# Nanobody variants against a phage protein

Target, a phage protein: MSIFEQFRHYLATARLIDGFTVQMVTWIEQKGDGGKAQYMVFQPSGGTGRLDDLSADDNVQVILVSGQNDPQPVIQRAQEILDYVAAHPDDDCLNAVFNLGGMPTPIPTQENRYIIRLLFRCTS

Starting nanobody, numbered sequentially along the chain: EVQLVESGGGLVQPGRSLTLSCAASGFISSSYFVGWYRQAPGKQRELVAAINWGDTFYADSVKGRFTISRDNAKNSIYLQMNSLRPEDTALYYCAAIRLPDFTSYWGQGTQVTVSS

Structure prediction before any mutation:
Amino acid sequence: MSIFEQFRHYLATARLIDGFTVQMVTWIEQKGDGGKAQYMVFQPSGGTGRLDDLSADDNVQVILVSGQNDPQPVIQRAQEILDYVAAHPDDDCLNAVFNLGGMPTPIPTQENRYIIRLLFRCTS
Amino acid sequence: EVQLVESGGGLVQPGRSLTLSCAASGFISSSYFVGWYRQAPGKQRELVAAINWGDTFYADSVKGRFTISRDNAKNSIYLQMNSLRPEDTALYYCAAIRLPDFTSYWGQGTQVTVSS
């Protein structure tokens, strides 16, 4: 199981993915729902780690994509994820989990949605 | 400017195997995940399998039956599909996804139909 799949499980166990369409690697906007869906995308953070000698260490991005014109729920969930990680820096699969960079400013998209990108360091 | 061309799709009976191939033109660096997505009629496109230089990912529905591989010398990506089921029927797309953003390149797709 990849490190970003393990991080998804870590958040799922805390029920922090509830209410989101979960996608892996890239965001694919769904059609036919009036823009109501909101997304959580789990993405590995690049091909090389910051520390070449750390075994199995990868950064993970969690990318929240809001419903159209409705950024408040993803802003709140992003804060809940940050708070949870600060309080629970490991689980049965991850030896250490911590946030890098804090709470970013939401980025508007051309689809009238907002994106929040959270970055974490995960060791297993 | 990565171009991707899929091949190997077809009509097969349940329980049989197929190998999908994806020939890439252009450079695919270690910052790309490459992989296979599929879209069944009336459903959303979903990730089936992906590989970068060190990690693989498989959707739960295909784990143990499908294997993704990469041949860097041929700049090609393969999906070995074993024990095919009717629910695997879909249009299969090869994709190259540049991390950490959503920049992506897609092939035109190859149809896989699993039916008696």

Every structure and binding outcome here comes from computation, and nothing has been measured.

## 1. F57R

The first candidate replaces F57, in the nanobody's CDR2, with arginine. The starting design, our initial template, cannot be placed reliably on the target, so F57 has no assignable partners.

The candidate is predicted to bind more weakly. Its placement is also uncertain, leaving no contacts to explain the loss.

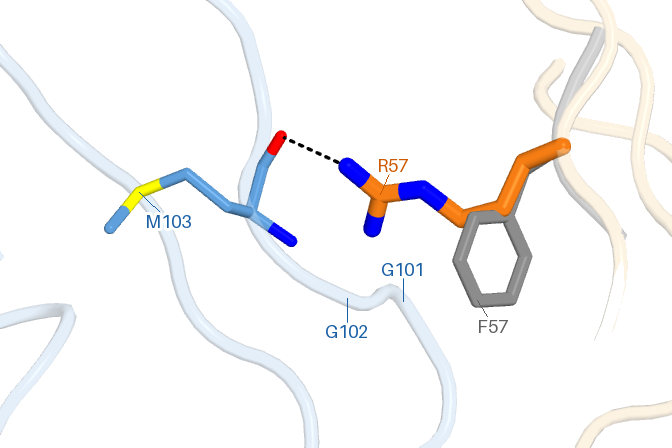
F57R near target G101, G102 and M103, with the old binder laid onto the new pose, the old side chain gray, the new one orange and target residues blue. Each close-up shows one of several predicted models, with close polar atoms joined by dashes; the description keeps to bonds found in a majority of the models.

## 2. F102L

In CDR3, F102L trades an aromatic ring, whose contacts are undefined in the template, for a smaller aliphatic side chain.

Computed binding goes down. The model still settles on no dependable pose, so we cannot say what leucine fails to supply.

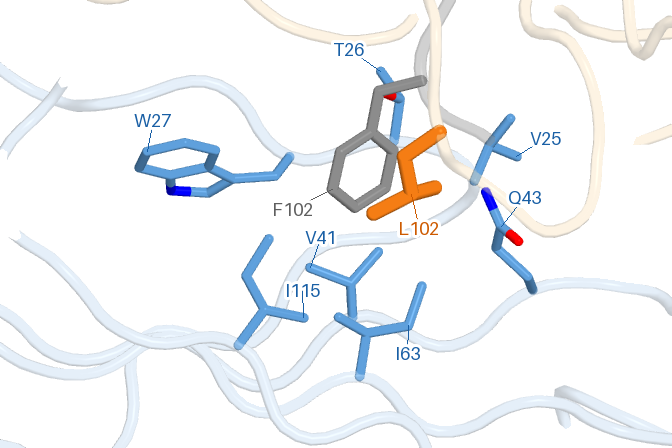
F102L with target residues including W27, I63 and I115.

## 3. F33L and L99M

This candidate makes two hydrophobic swaps, F33L in CDR1 and L99M in CDR3. Neither original residue has contacts we can trust.

The pair is inferior by the score. The complex remains ill defined, and the loss cannot be assigned to either mutation.

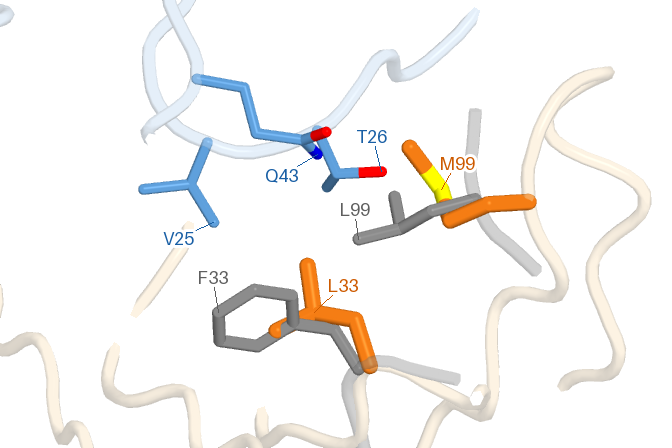
F33L and L99M near target V25, T26 and Q43, with the old binder superimposed on the new pose.

## 4. F102G

F102G removes the CDR3 side chain altogether, again from a template in which its partners are unknown.

Predicted affinity falls, and no reliable pose emerges. Since both leucine and glycine rank below phenylalanine, a large ring may be useful here, although these models cannot show how.

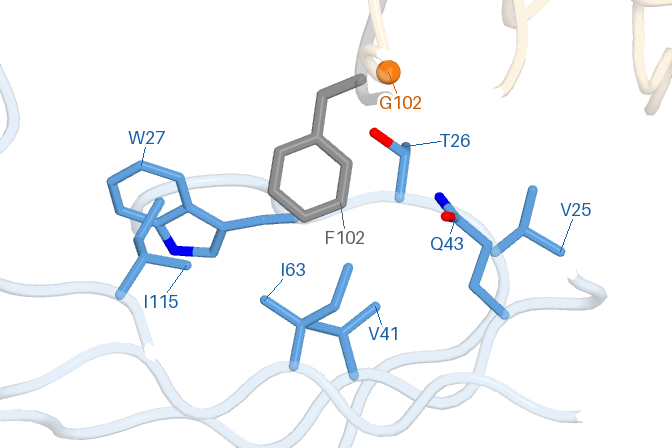
F102G with target residues including W27, V41, I63 and I115.

## 5. L99D

L99D puts a negative charge into CDR3 in place of a leucine with no established contacts.

The result is a large predicted gain, and this candidate becomes the template. The nanobody now has a defined pose, in which D99 hydrogen-bonds to target Q43 and forms a salt bridge with target R117. Both are polar residues on strands, and leucine's side chain can make neither interaction. The carboxylate probably helps fix the loop against them.

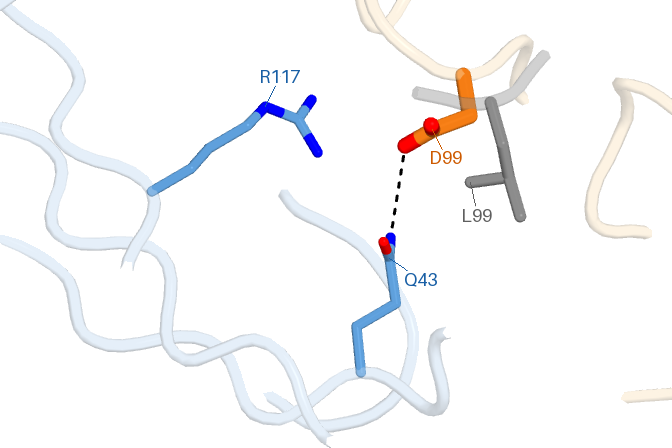
L99D beside target Q43 and R117, with the old binder overlaid on the new pose.

## 6. F33R and F102A

In the new template, the nanobody's F33 rests against target V25, T26 and Q43, while its F102 sits among target W27, I63 and I115. This candidate changes the first to arginine and the second to alanine.

Computed binding drops sharply, and the pose becomes uncertain again. Alanine would leave a hydrophobic patch largely uncovered, and arginine would bring charge to a partly nonpolar surface. Either or both could be responsible.

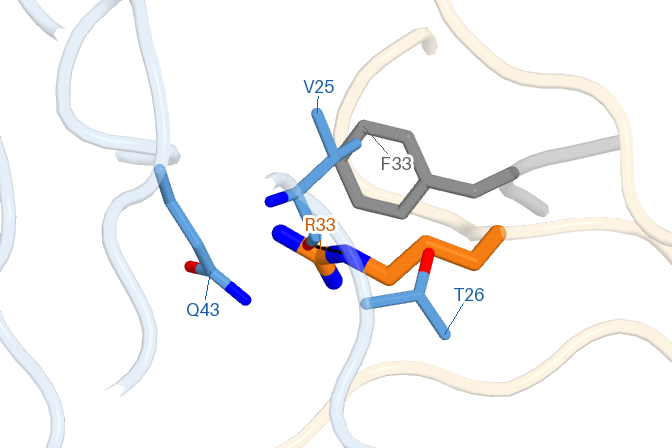
F33R with target V25, T26 and Q43.

## 7. W53R and D55F

Two CDR2 residues change together. W53, which has no persistent contact with the target, becomes arginine, and D55, which only grazes target R50, becomes phenylalanine.

This candidate is predicted to bind more tightly, and both mutations pass into the template. R53 finds no lasting partner either, but F55 lies against target F4, V25 and P44. Elsewhere, the nanobody's F33 reaches target P44, its Y37 hydrogen-bonds to target T26, and its Q44 hydrogen-bonds to the backbone of target K31. A backbone hydrogen bond between nanobody R45 and target Q30 is lost. The new hydrophobic packing is a plausible source of the gain, though the two mutations are not tested separately.

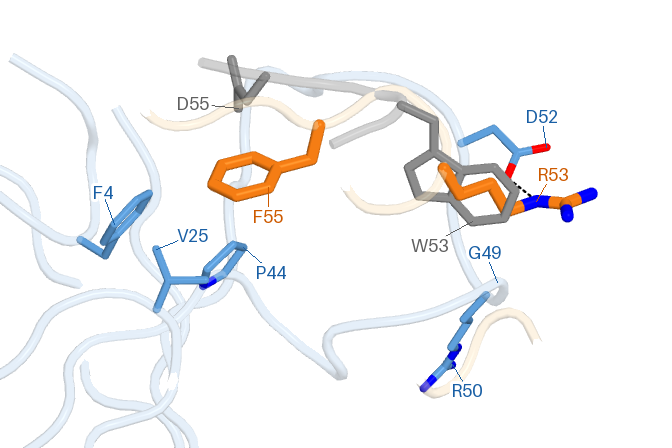
D55F and W53R with target residues including F4, V25, P44 and R50.

## 8. F33R and F55Q

Here arginine replaces the nanobody's F33, which contacts target V25, T26, Q43 and P44. Glutamine replaces its F55, which covers target F4, V25 and P44.

The predicted loss is large. R33 packs only against target Q43, and Q55 just brushes target S45 and G46. Nanobody Y37 exchanges its hydrogen bond to target T26 for simple packing, nanobody R45 leaves target I28, and the salt bridge from nanobody K63 to target E5 breaks. Two polar side chains probably make a poor cover for the nonpolar surface around target V25 and P44.

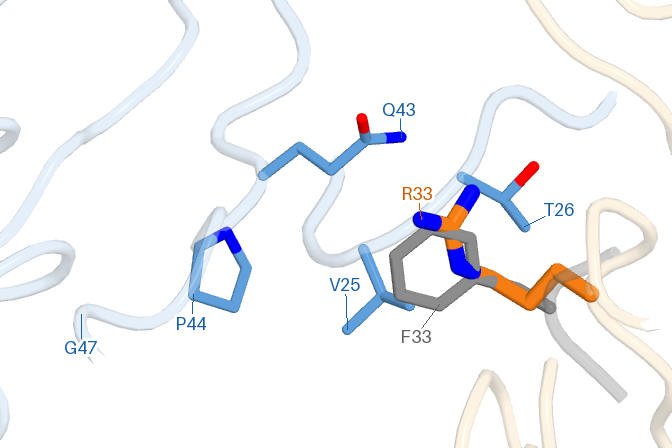
F33R with target V25, T26, Q43, P44 and G47.

## 9. I97M

I97, in CDR3, leans on target T26. The mutation gives it the longer, unbranched side chain of methionine.

Predicted affinity falls steeply. M97 still meets target T26, so the local contact does not explain the result. The losses are in the framework, where Q44, R45 and K63 give up interactions with target K31, I28 and E5, respectively. Isoleucine's shape may help set how the whole nanobody sits.

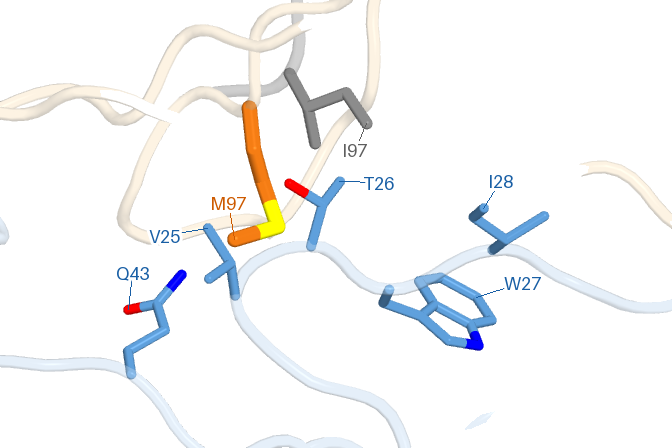
I97M with target residues including T26, W27 and I28.

## 10. S31I and F33S

Within CDR1, S31 becomes isoleucine and F33 becomes serine. S31 has no regular partner in the template, whereas F33 touches target V25, T26, Q43 and P44.

The candidate is far inferior by the score and can no longer be placed with confidence. This template may depend on the ring to cover that patch, but an unfavorable effect of I31 is also possible.

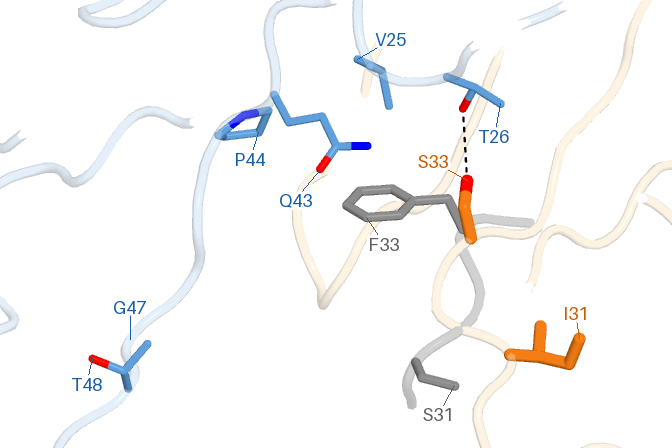
F33S and S31I with target residues including V25, T26, Q43 and P44.

## 11. A50F and T103G

A50F enlarges a CDR2 residue that lightly touches target V25. T103G strips the side chain from a CDR3 residue in marginal contact with target Q110.

Much weaker binding is predicted, with no trustworthy pose to inspect. The ring might crowd the interface, or glycine might loosen CDR3, but there are no contacts to support either idea.

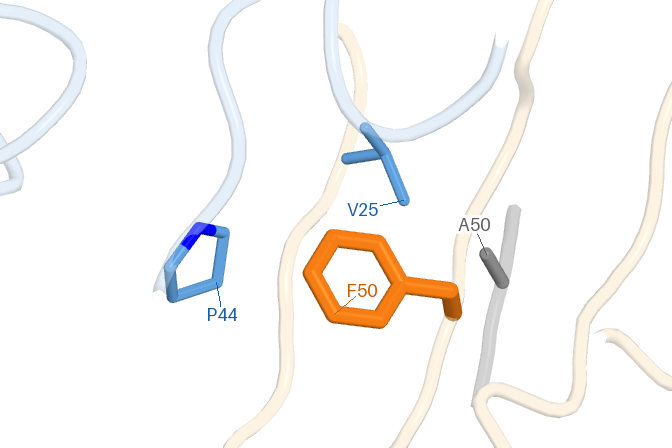
A50F beside target V25 and P44.

## 12. N52F and D101T

N52 in CDR2, which makes no consistent target contact, becomes phenylalanine. D101 in CDR3, which skims target I107, P108, T109 and I115, becomes threonine.

Computed binding goes up, making this the template. The pose shifts, with F52 settling against target V25 and Q43 and T101 holding no stable contact. Nanobody F33 gives up target Q43 and P44, and nanobody Y37 loses its hydrogen bond to target T26. The new ring appears to take over part of F33's role, although D101T may also contribute.

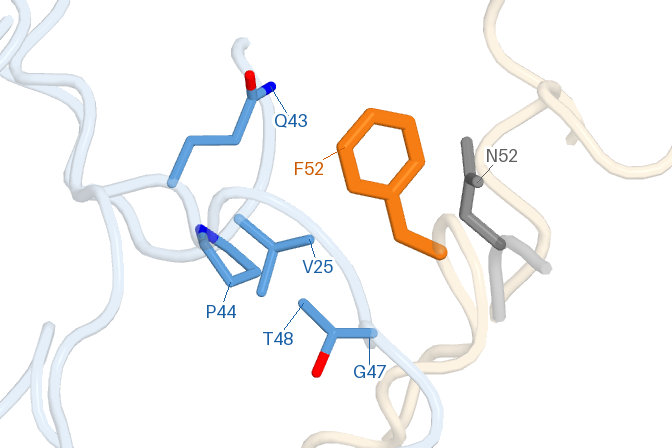
N52F with target V25, Q43, P44, G47 and T48.

## 13. F52T

F52T exchanges the CDR2 ring lying on target V25 and Q43 for a small polar side chain.

This gives a predicted loss. T52 makes only a glancing contact with target G47, while nanobody F33 regains target Q43 and nanobody I97 closes on target T26. Those adjustments apparently do not compensate. With T101 unchanged, the comparison supports a contribution from the ring itself.

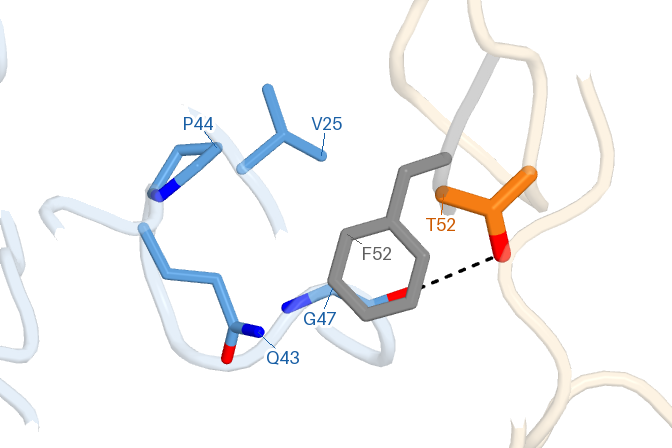
F52T with target V25, Q43, P44 and G47.

## 14. F33S

The nanobody's F33, which now rests on target V25 and T26, is mutated to serine on its own.

Predicted affinity is essentially unchanged, and the template keeps F33. S33 scarcely reaches those two residues, while nanobody I97 gains packing against target T26. With F52 covering target V25 and Q43, the CDR1 ring seems dispensable. Candidate 10 lacks F52 and also carries S31I, and either difference could account for its outcome.

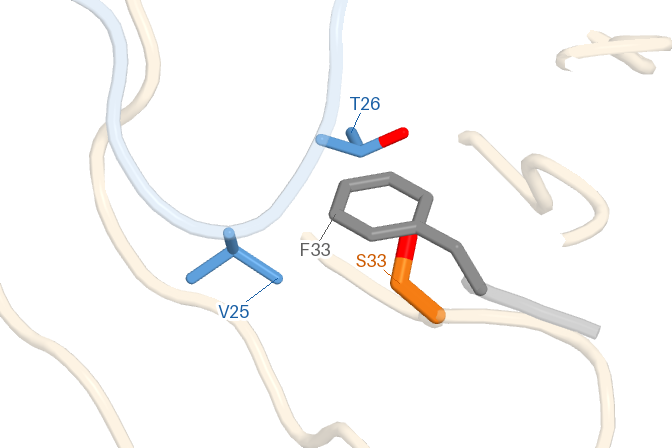
F33S beside target V25 and T26.

## 15. D99Y

D99 links CDR3 to target Q43 by a hydrogen bond and to target R117 by a salt bridge. This candidate substitutes tyrosine.

Computed binding declines. Y99 hydrogen-bonds to target T26 and keeps neither original interaction. The site seems to prefer a short, charged side chain, consistent with aspartate also outranking leucine.

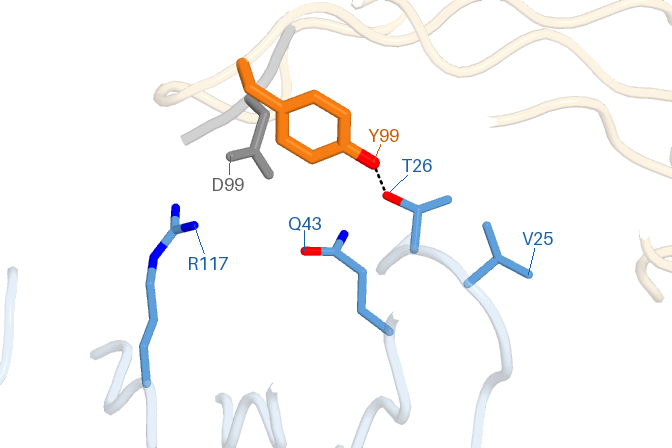
D99Y with target V25, T26, Q43 and R117.

## 16. F33R and F55R

Arginine replaces two nanobody rings: F33, in contact with target V25 and T26, and F55, now resting on target P44.

The candidate is predicted to bind far more weakly. In a shifted pose, R33 lies against target Q43, R55 has no steady partner, and nanobody F52 loses target V25 and Q43. CDR3 adds some packing, with D99 and P100 on target R117 and F102 on target T26. Long, charged side chains probably disrupt the aromatic cluster more than those additions can repay. Every candidate with F33R carries a second mutation, so its own cost remains unknown.

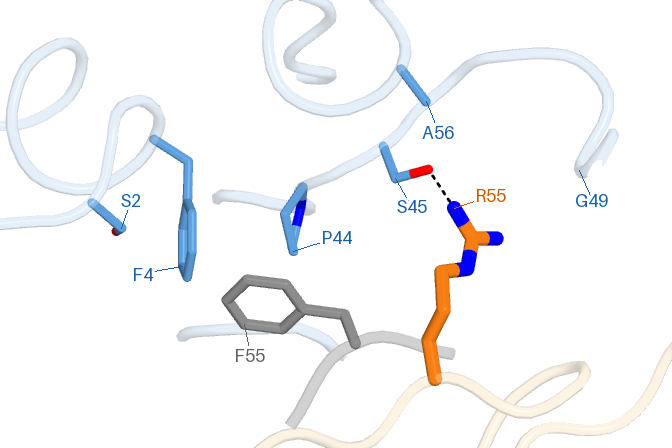
F55R with target residues including F4, P44 and S45.

## 17. I97L

In the current template, CDR3's I97 makes only faint contact with target T26, W27 and I28. I97L keeps its size and moves the branch point one carbon outward.

A large predicted loss follows. L97 packs against target T26 and nanobody F33 picks up target Q43, but the pose moves. Nanobody F52 leaves target V25 and Q43, and nanobody D99 loses its hydrogen bond to target Q43. Taken with methionine, this suggests that isoleucine's β-branched shape helps keep the neighboring contacts aligned.

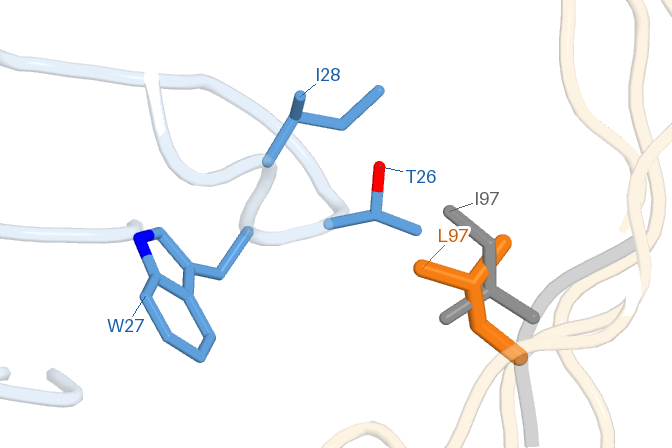
I97L with target T26, W27 and I28.

## The final design

The best design by the score is candidate 12, which carries N52F, W53R, D55F, L99D and D101T. It has a confidently modelled interface and is predicted to bind far more tightly than the start.

Final sequence: EVQLVESGGGLVQPGRSLTLSCAASGFISSSYFVGWYRQAPGKQRELVAAIFRGFTFYADSVKGRFTISRDNAKNSIYLQMNSLRPEDTALYYCAAIRDPTFTSYWGQGTQVTVSS

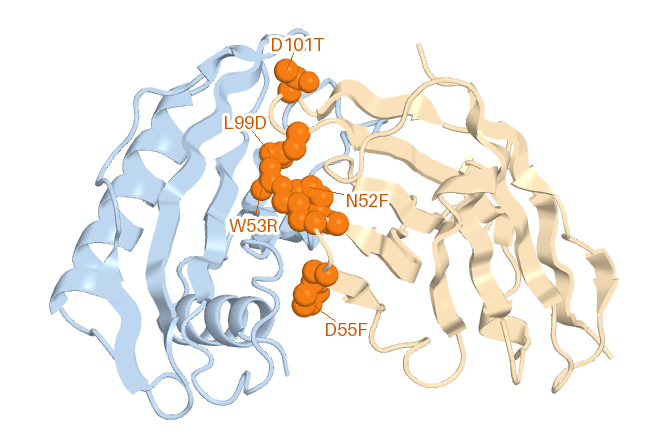
The whole final complex, with the target pale blue, the binder pale orange and the side chains that differ from the start as orange spheres.

## What this target wants from a binder

In CDR3, the predictions favor aspartate at position 99 to pair with target Q43 and R117, alongside a backbone hydrogen bond from P100 to the same arginine. They favor phenylalanine at 102, against target W27, I63 and I115, and isoleucine at 97, apparently for its shape.

In CDR2, the preferred arrangement is a group of aromatic rings: F52 on target V25 and Q43, F55 on target P44, and F57 on target F4, E5, M24 and V25. CDR1's F33 adds contact with target V25 and T26, though serine does about as well when F52 is present.

The framework also contributes contacts, none tested by mutation. Its Y37, R45 and W106 surround target I28, its Q44 and R45 engage target Q30, and its L47 meets target V25. Target E5 forms a salt bridge with nanobody K63 but also lies near the like charge of nanobody D60.

The predictions argue against leucine or tyrosine at nanobody position 99, smaller side chains at 102, threonine at 52, arginine at 57, and even conservative replacements at 97. They also disfavor making 33 and 55 polar together, and combining A50F with T103G.